# Mutating a nanobody against a bacterial glutaredoxin family protein

A tryptophan in a short motif bracketed by two cysteines is the most distinctive residue of this site on the target, a bacterial glutaredoxin family protein. The binder is a 123-residue nanobody. All structures and binding outcomes here are computational estimates, and none has been measured.

Target sequence: MPTKGEEKTTKKRRERKKAKKKQPRVLIFTTPTCPWCRRAKRYFREKGIRFKEIDVTKDPRAAKDLVRWTGQMGVPVIRIGNHFIVGFDKAKIDKLLDIKN

Starting nanobody: EVQLLESGGGEVQPGGSLRLSCAASGFTLRNQVMSWYRQAPGKQREWVSVIDNDDSTGYAESVKGRFTISRDNAKNTLYLQMSSLRAEDTAVYYCAKIAETPLEGMSLIHFYWGQGTLVTVKP

Backbone model:
Amino acid sequence: MPTKGEEKTTKKRRERKKAKKKQPRVLIFTTPTCPWCRRAKRYFREKGIRFKEIDVTKDPRAAKDLVRWTGQMGVPVIRIGNHFIVGFDKAKIDKLLDIKN
Amino acid sequence: EVQLLESGGGEVQPGGSLRLSCAASGFTLRNQVMSWYRQAPGKQREWVSVIDNDDSTGYAESVKGRFTISRDNAKNTLYLQMSSLRAEDTAVYYCAKIAETPLEGMSLIHFYWGQGTLVTVKP
């Protein structure tokens, strides 16, 4: 909990908590050995973002869908709601999930 | 150049066994992510099994307990031991190498495929 001098911050934090409770669906398309995939997952865990992981090496339909959706075969691909982010693009992730740093 | 050559397919009775081989050239198979896929007539290619860079293995639910993936690094060869074969196992089986190339913020994934070997389980 913030200190007494952070009550304005507390109201702002409470409003961010309400927006965070309305989190859009987050999917991360990965491979087991992808370093940026591990960094993306670590970031989401640190920020309390719930997500599902889809291992494209074990799901040929997912791999095919990545090419269809994004035009390329790179991972991670992060789907937030109906938006696709290619690679670990922290600025885009923060914007779409309303993450304040 | 990366090349994968499958062999060992053929006709077999239900309940029978086959061992598929995938001879690799142009790279050392050790510590690579290698996988088997299959494609039945009129169906999409589906994942069967994987062996990861640390030799841990995974299997599709439909083949778990019946199929075993392994590799012989000295022979640079990947194997799929198939047992208790059923009619639904009839397919062209493909060996795959999954390569990753690091870029800024991501890894590009490239699949190298073999030509396939046909497994027919008689009705």

Numbering runs sequentially along each chain and follows no antibody scheme. At the start, the nanobody's CDR3 loop makes most of the contacts, including backbone-to-backbone hydrogen bonds with target M73, V75 and F88. Each step mutates the parent, meaning the best nanobody so far.

1. V33→I in CDR1 comes with I98→L and I109→L in CDR3. V33 grazes target T33, I98 rests on target T57, and I109 lies against target T31 and V75. The predicted effect is large and positive, and all three mutations are kept. I33 covers target P32, T33 and T57, and L109 adds packing on target M73, while L98 makes only light contact. Elsewhere, binder V50 meets target T57 and K58, binder D52 forms a salt bridge with that lysine, and binder Y37 loses its hydrogen bond to target T57. Fuller nonpolar coverage of this threonine-rich patch may explain the gain.

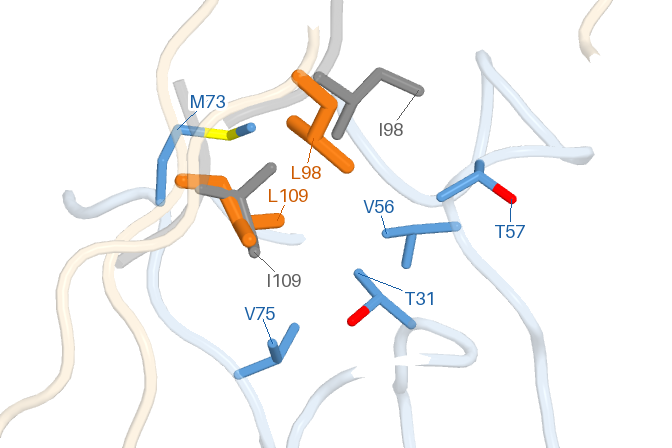
I109→L and I98→L are shown near target T31, T57, M73 and V75, with old side chains gray, new ones orange and target residues blue. The close-ups each come from a single predicted structure, whose polar contacts are dashed; only those that persist from model to model count as bonds in the text.

2. G105→N, M106→G and S107→Y change adjacent CDR3 positions. G105 and S107 bond to the backbones of target F88 and V75, respectively, and M106 lies over target G74 and V86. By the model, the variant is far less likely to bind, so the parent stays. No reliable complex emerges. Removing the side chain at 106 plausibly costs packing, though its effect is not isolated.

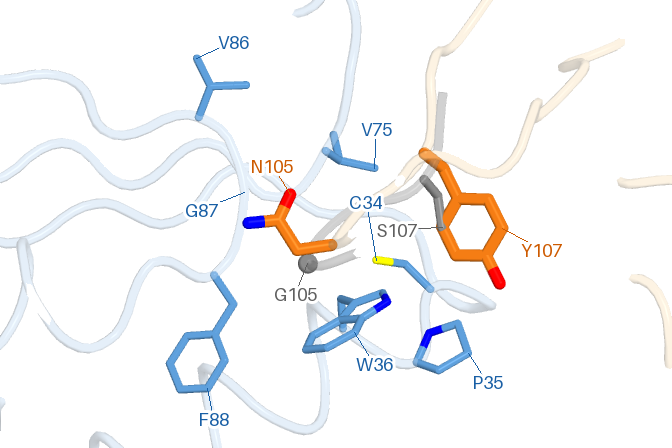
S107→Y and G105→N appear beside target C34, P35, W36 and F88.

3. V50→Q in CDR2 joins M106→F and S107→L. V50 contacts target T57 and K58, M106 covers target G74 and V86, and S107 pairs with the backbone of target V75. The set is predicted to be strongly deleterious and is dropped. Its placement is uncertain, but a longer, polar glutamine may fit poorly where valine packs.

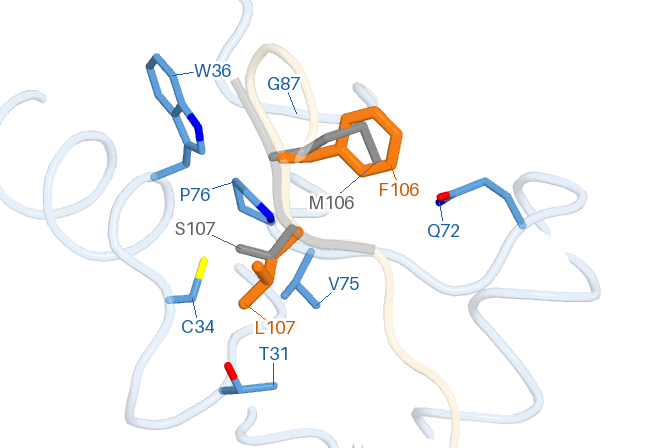
M106→F and S107→L are drawn with target C34, W36, Q72 and V75.

4. N53→P alters a CDR2 residue resting on target T33, and M106→W replaces the methionine over target G74 and V86. The pair is predicted to be beneficial and enters the parent. P53 keeps the asparagine's contact, while W106 keeps the methionine's and adds target Q72 and G87. Glycines leave their backbone accessible, which probably suits a broad, flat indole ring. Proline may also help by stiffening CDR2.

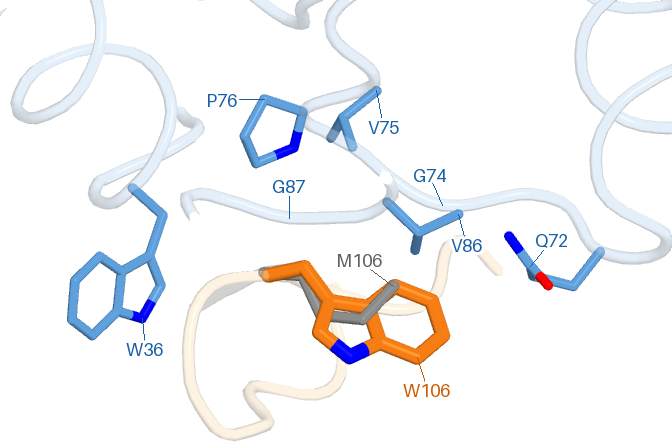
M106→W is shown among target Q72, G74, V86 and G87.

5. L98→V, G105→S and L108→E all fall in CDR3. L98 brushes target T31 and T57, G105 bonds to target F88, and L108 skims target Q72, M73 and G74. The predicted effect is strongly negative, and the parent is retained. With no dependable structure, the contacts offer no explanation.

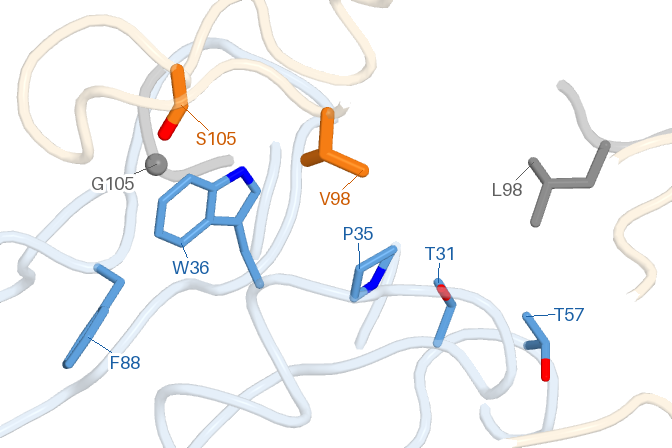
G105→S and L98→V appear with target T31, W36, T57 and F88.

6. This step combines D52→Y, L98→H and W106→L. D52 touches target P32 and pairs with target K58, though it also sits near the like charge of target D55. L98 lightly meets target T31 and T57, and W106 spans target Q72, G74, V86 and G87. The model rates binding much less likely, and nothing is kept. The geometry is unresolved, but losing the salt bridge and the broad ring could both matter.

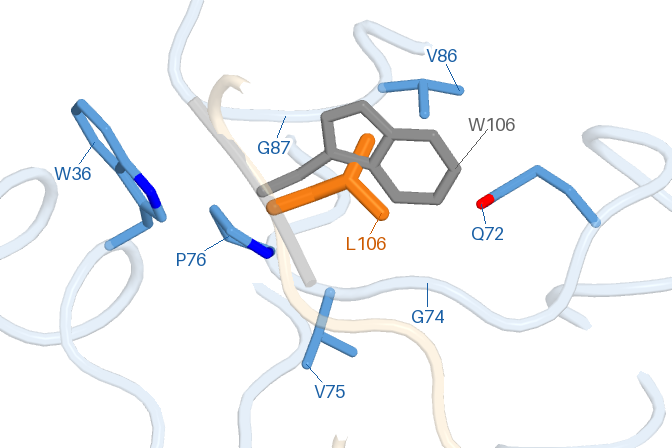
W106→L is drawn against target Q72, G74, V86 and G87.

7. D52→G, W106→F and L109→Y replace the partner of target K58, the ring spanning target Q72, G74, V86 and G87, and the leucine on target T31, M73 and V75. Together they are predicted to be highly deleterious, leaving the parent unchanged. G52 has no lasting contact, and F106 reaches only the two target glycines. Y109 keeps its backbone bond but trades target T31 for V56, and binder P53 gains target P32. The lost salt bridge and smaller ring probably outweigh these additions.

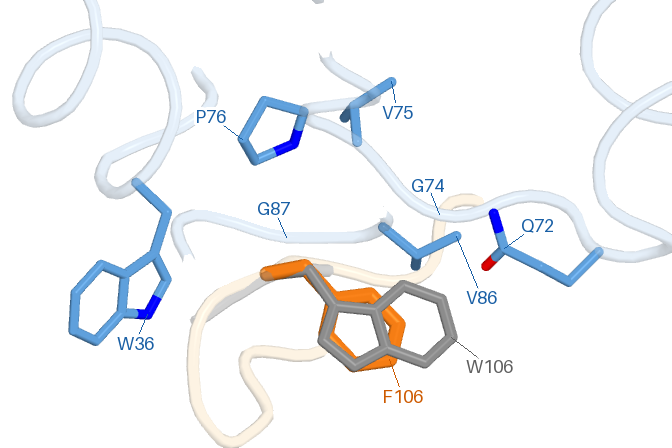
W106→F appears near target Q72, G74, V86 and G87.

8. G58→R in CDR2 accompanies E100→L and G105→Y in CDR3. G58 grazes target K58, E100 hydrogen-bonds to target T31 and T33, and G105 bonds to target F88. A large negative effect is predicted, and the set is discarded. The model cannot place this variant reliably. An arginine beside the target's lysine could be repelled, and tyrosine may be too bulky at 105.

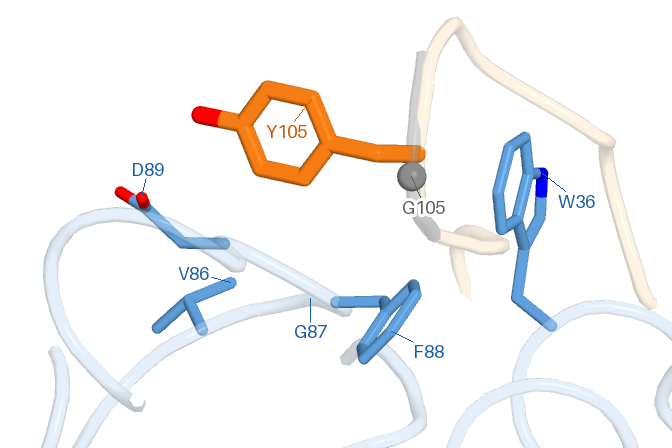
G105→Y is shown beside target W36, G87, F88 and D89.

9. Q32→A in CDR1 comes with L103→S and G105→N. Q32 has no regular contact, the L103 backbone hydrogen-bonds to target W36, and G105 pairs with target F88. The combination is predicted to be neutral, so the parent stays. N105 keeps the backbone bond, adds another hydrogen bond to the target F88 backbone, and lies against target W36, G87 and F88. However, S103 only brushes target W36, and binder W106 loses target Q72. Gains and losses may cancel, and glycine appears not to be essential at 105.

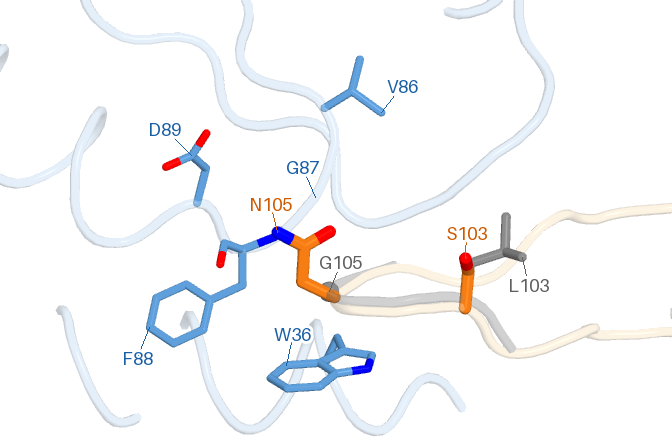
G105→N and L103→S are drawn with target W36, G87 and F88.

10. I33→V restores the starting residue, alongside S107→D and L108→W. I33 covers target P32, T33 and T57, S107 bonds to target V75, and L108 skims target Q72 through G74. Binding is far less likely by the model, and the variant is set aside. No trustworthy arrangement is found. Valine may give up packing, and aspartate would bring a charge into largely nonpolar surroundings.

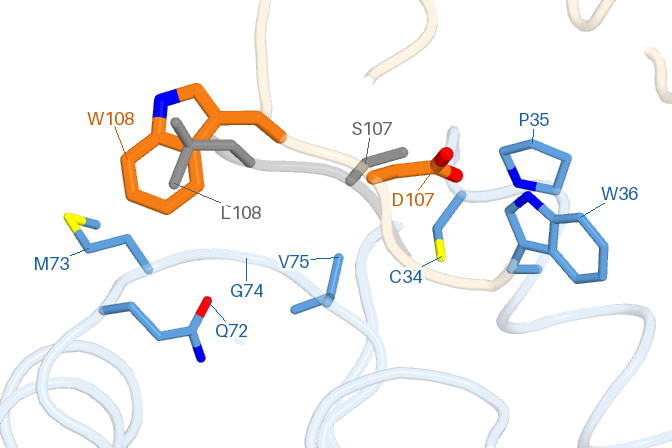
L108→W and S107→D appear near target C34, W36, M73 and V75.

11. V50→T, G105→M and S107→I change the valine on target T57 and K58 and the backbone partners of target F88 and V75. The predicted effect is sharply negative, and none is carried forward. T50 hydrogen-bonds to the backbone of target T57 but leaves K58. M105 reaches target G87, F88 and D89, and I107 meets target C34 and P35, with both backbone bonds intact. These mostly richer contacts do not explain the result.

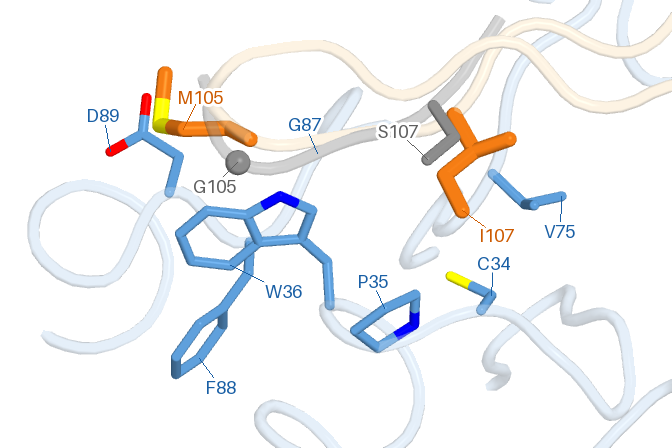
S107→I and G105→M are shown with target C34, P35, F88 and D89.

12. I33→L, P53→Y and L103→G place a mutation in each CDR. I33 sits on target P32, T33 and T57, P53 also touches target T33, and L103 bonds through its backbone to target W36. The step is predicted to be very deleterious, and the parent stands. The complex is poorly defined, but reshaping two side chains around the same threonine may spoil a close fit.

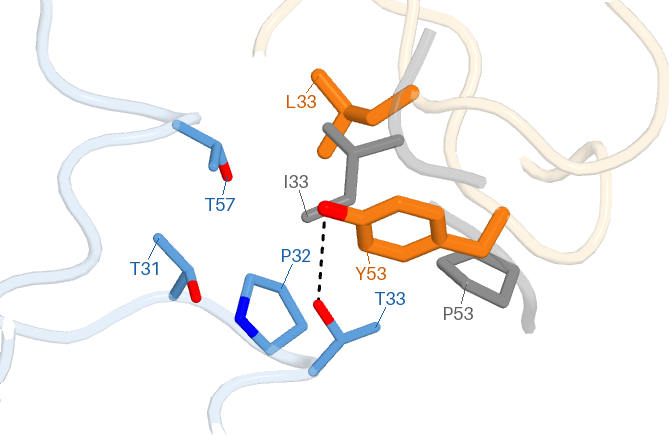
I33→L and P53→Y are drawn beside target T31, P32, T33 and T57.

13. W106→G, S107→Y and L108→R replace the ring over target Q72, G74, V86 and G87, the backbone partner of target V75, and a leucine skimming target Q72 through G74. The model makes this variant much less likely to bind, and it is dropped. Its contacts cannot be assigned. As in step 2, stripping the side chain from 106 is a plausible cause.

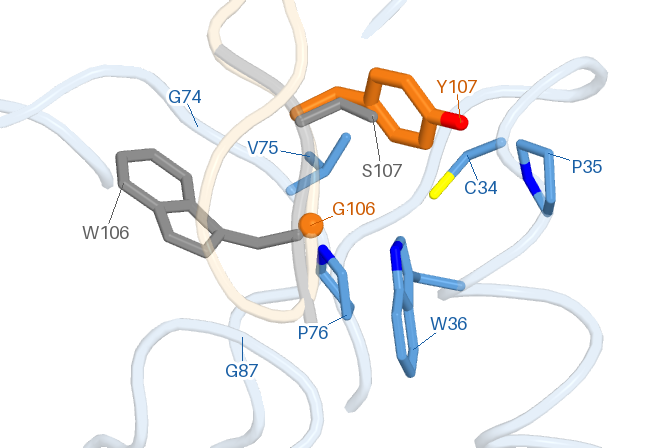
W106→G and S107→Y appear among target C34, W36, G74 and G87.

14. T101→I and E104→P alter CDR3 residues with no stable target contact, while L108→K alters one that brushes target Q72, M73 and G74. The predicted effect is positive, and all three join the parent. I101 and P104 still make no lasting contact, and K108 only grazes target M73 and G74. The contacts do not account for the gain, although proline might help hold the loop in shape.

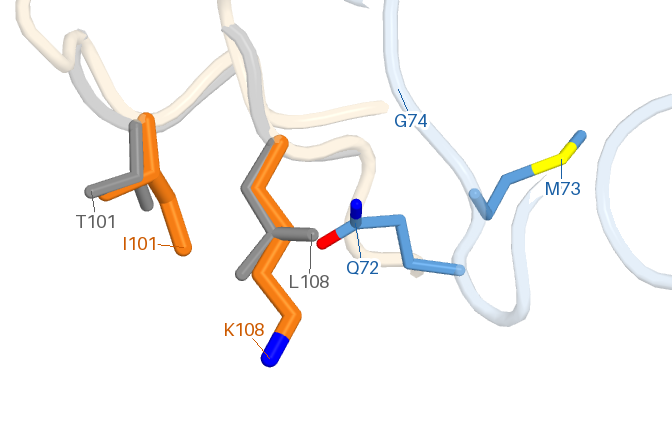
L108→K and T101→I are shown with target Q72, M73 and G74.

15. E100→M, S107→Y and F111→Y are made together. E100 hydrogen-bonds to target T31 and T33, S107 pairs with target V75, and F111 has no persistent contact in this parent. The variant is more likely to bind, by the model, and becomes the parent. M100 exchanges the hydrogen bonds for packing on target T31, T33 and C34. Y107 keeps its backbone bond and lies against target C34, P35 and W36, while Y111 makes no steady contact. Nonpolar coverage of the cysteine motif is the likely benefit. The losses with Y107 in steps 2 and 13 may therefore reflect its neighbours, since both variants have glycine at 106.

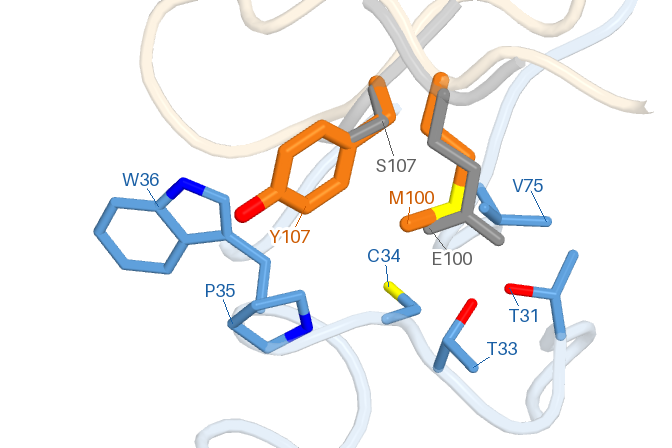
E100→M and S107→Y are drawn against target T31, T33, C34, P35 and W36.

16. V50→A, G105→A and Y107→L change the valine on target T57 and K58, the glycine bonded to target F88, and the ring on target C34, P35 and W36. The set is predicted to be strongly deleterious and is not kept. Both backbone bonds survive, but A50 scarcely reaches its partners and L107 packs only against target C34. Binder I33 also loses target T33, and binder M100 loses target C34. Thinner packing on both patches probably explains the drop.

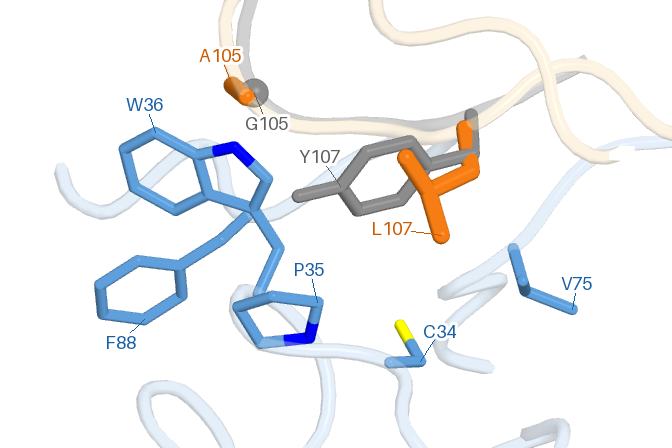
Y107→L and G105→A appear near target C34, P35, W36 and F88.

The best design overall comes from step 15 and carries the mutations of steps 1, 4, 14 and 15. By the model, it is far more likely to bind than the starting nanobody, and its interface is predicted with confidence.

Final nanobody: EVQLLESGGGEVQPGGSLRLSCAASGFTLRNQIMSWYRQAPGKQREWVSVIDPDDSTGYAESVKGRFTISRDNAKNTLYLQMSSLRAEDTAVYYCAKLAMIPLPGWYKLHYYWGQGTLVTVKP

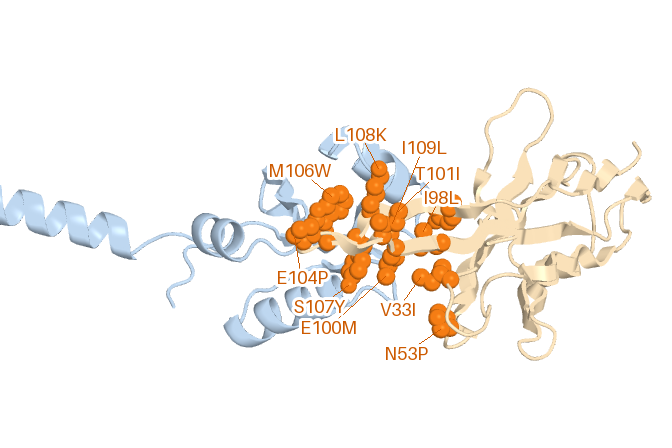
The whole final complex is shown with the target pale blue, the binder pale orange and side chains that differ from the start as orange spheres.

Against this target, the predictions favor a CDR3 whose backbone at 105, 107 and 109 bonds to target F88, V75 and M73. Around those bonds they favor large, mostly nonpolar side chains: tryptophan at 106 over target G74 and G87, tyrosine at 107 against target C34, P35 and W36, methionine at 100 on target T31, T33 and C34, and leucine at 109 on target T31, M73 and V75. Outside CDR3, they favor binder I33, V50 and P53 along target P32, T33 and T57, framework W47 on target K58 and P60, and an aspartate at 52 for target K58.

The predictions disfavor designs that put glycine, leucine or phenylalanine at binder position 106, put leucine, isoleucine or aspartate at 107, make 50 smaller or polar, or remove the acid at 52. Every step changes several residues, so each of these preferences is inferred from combinations.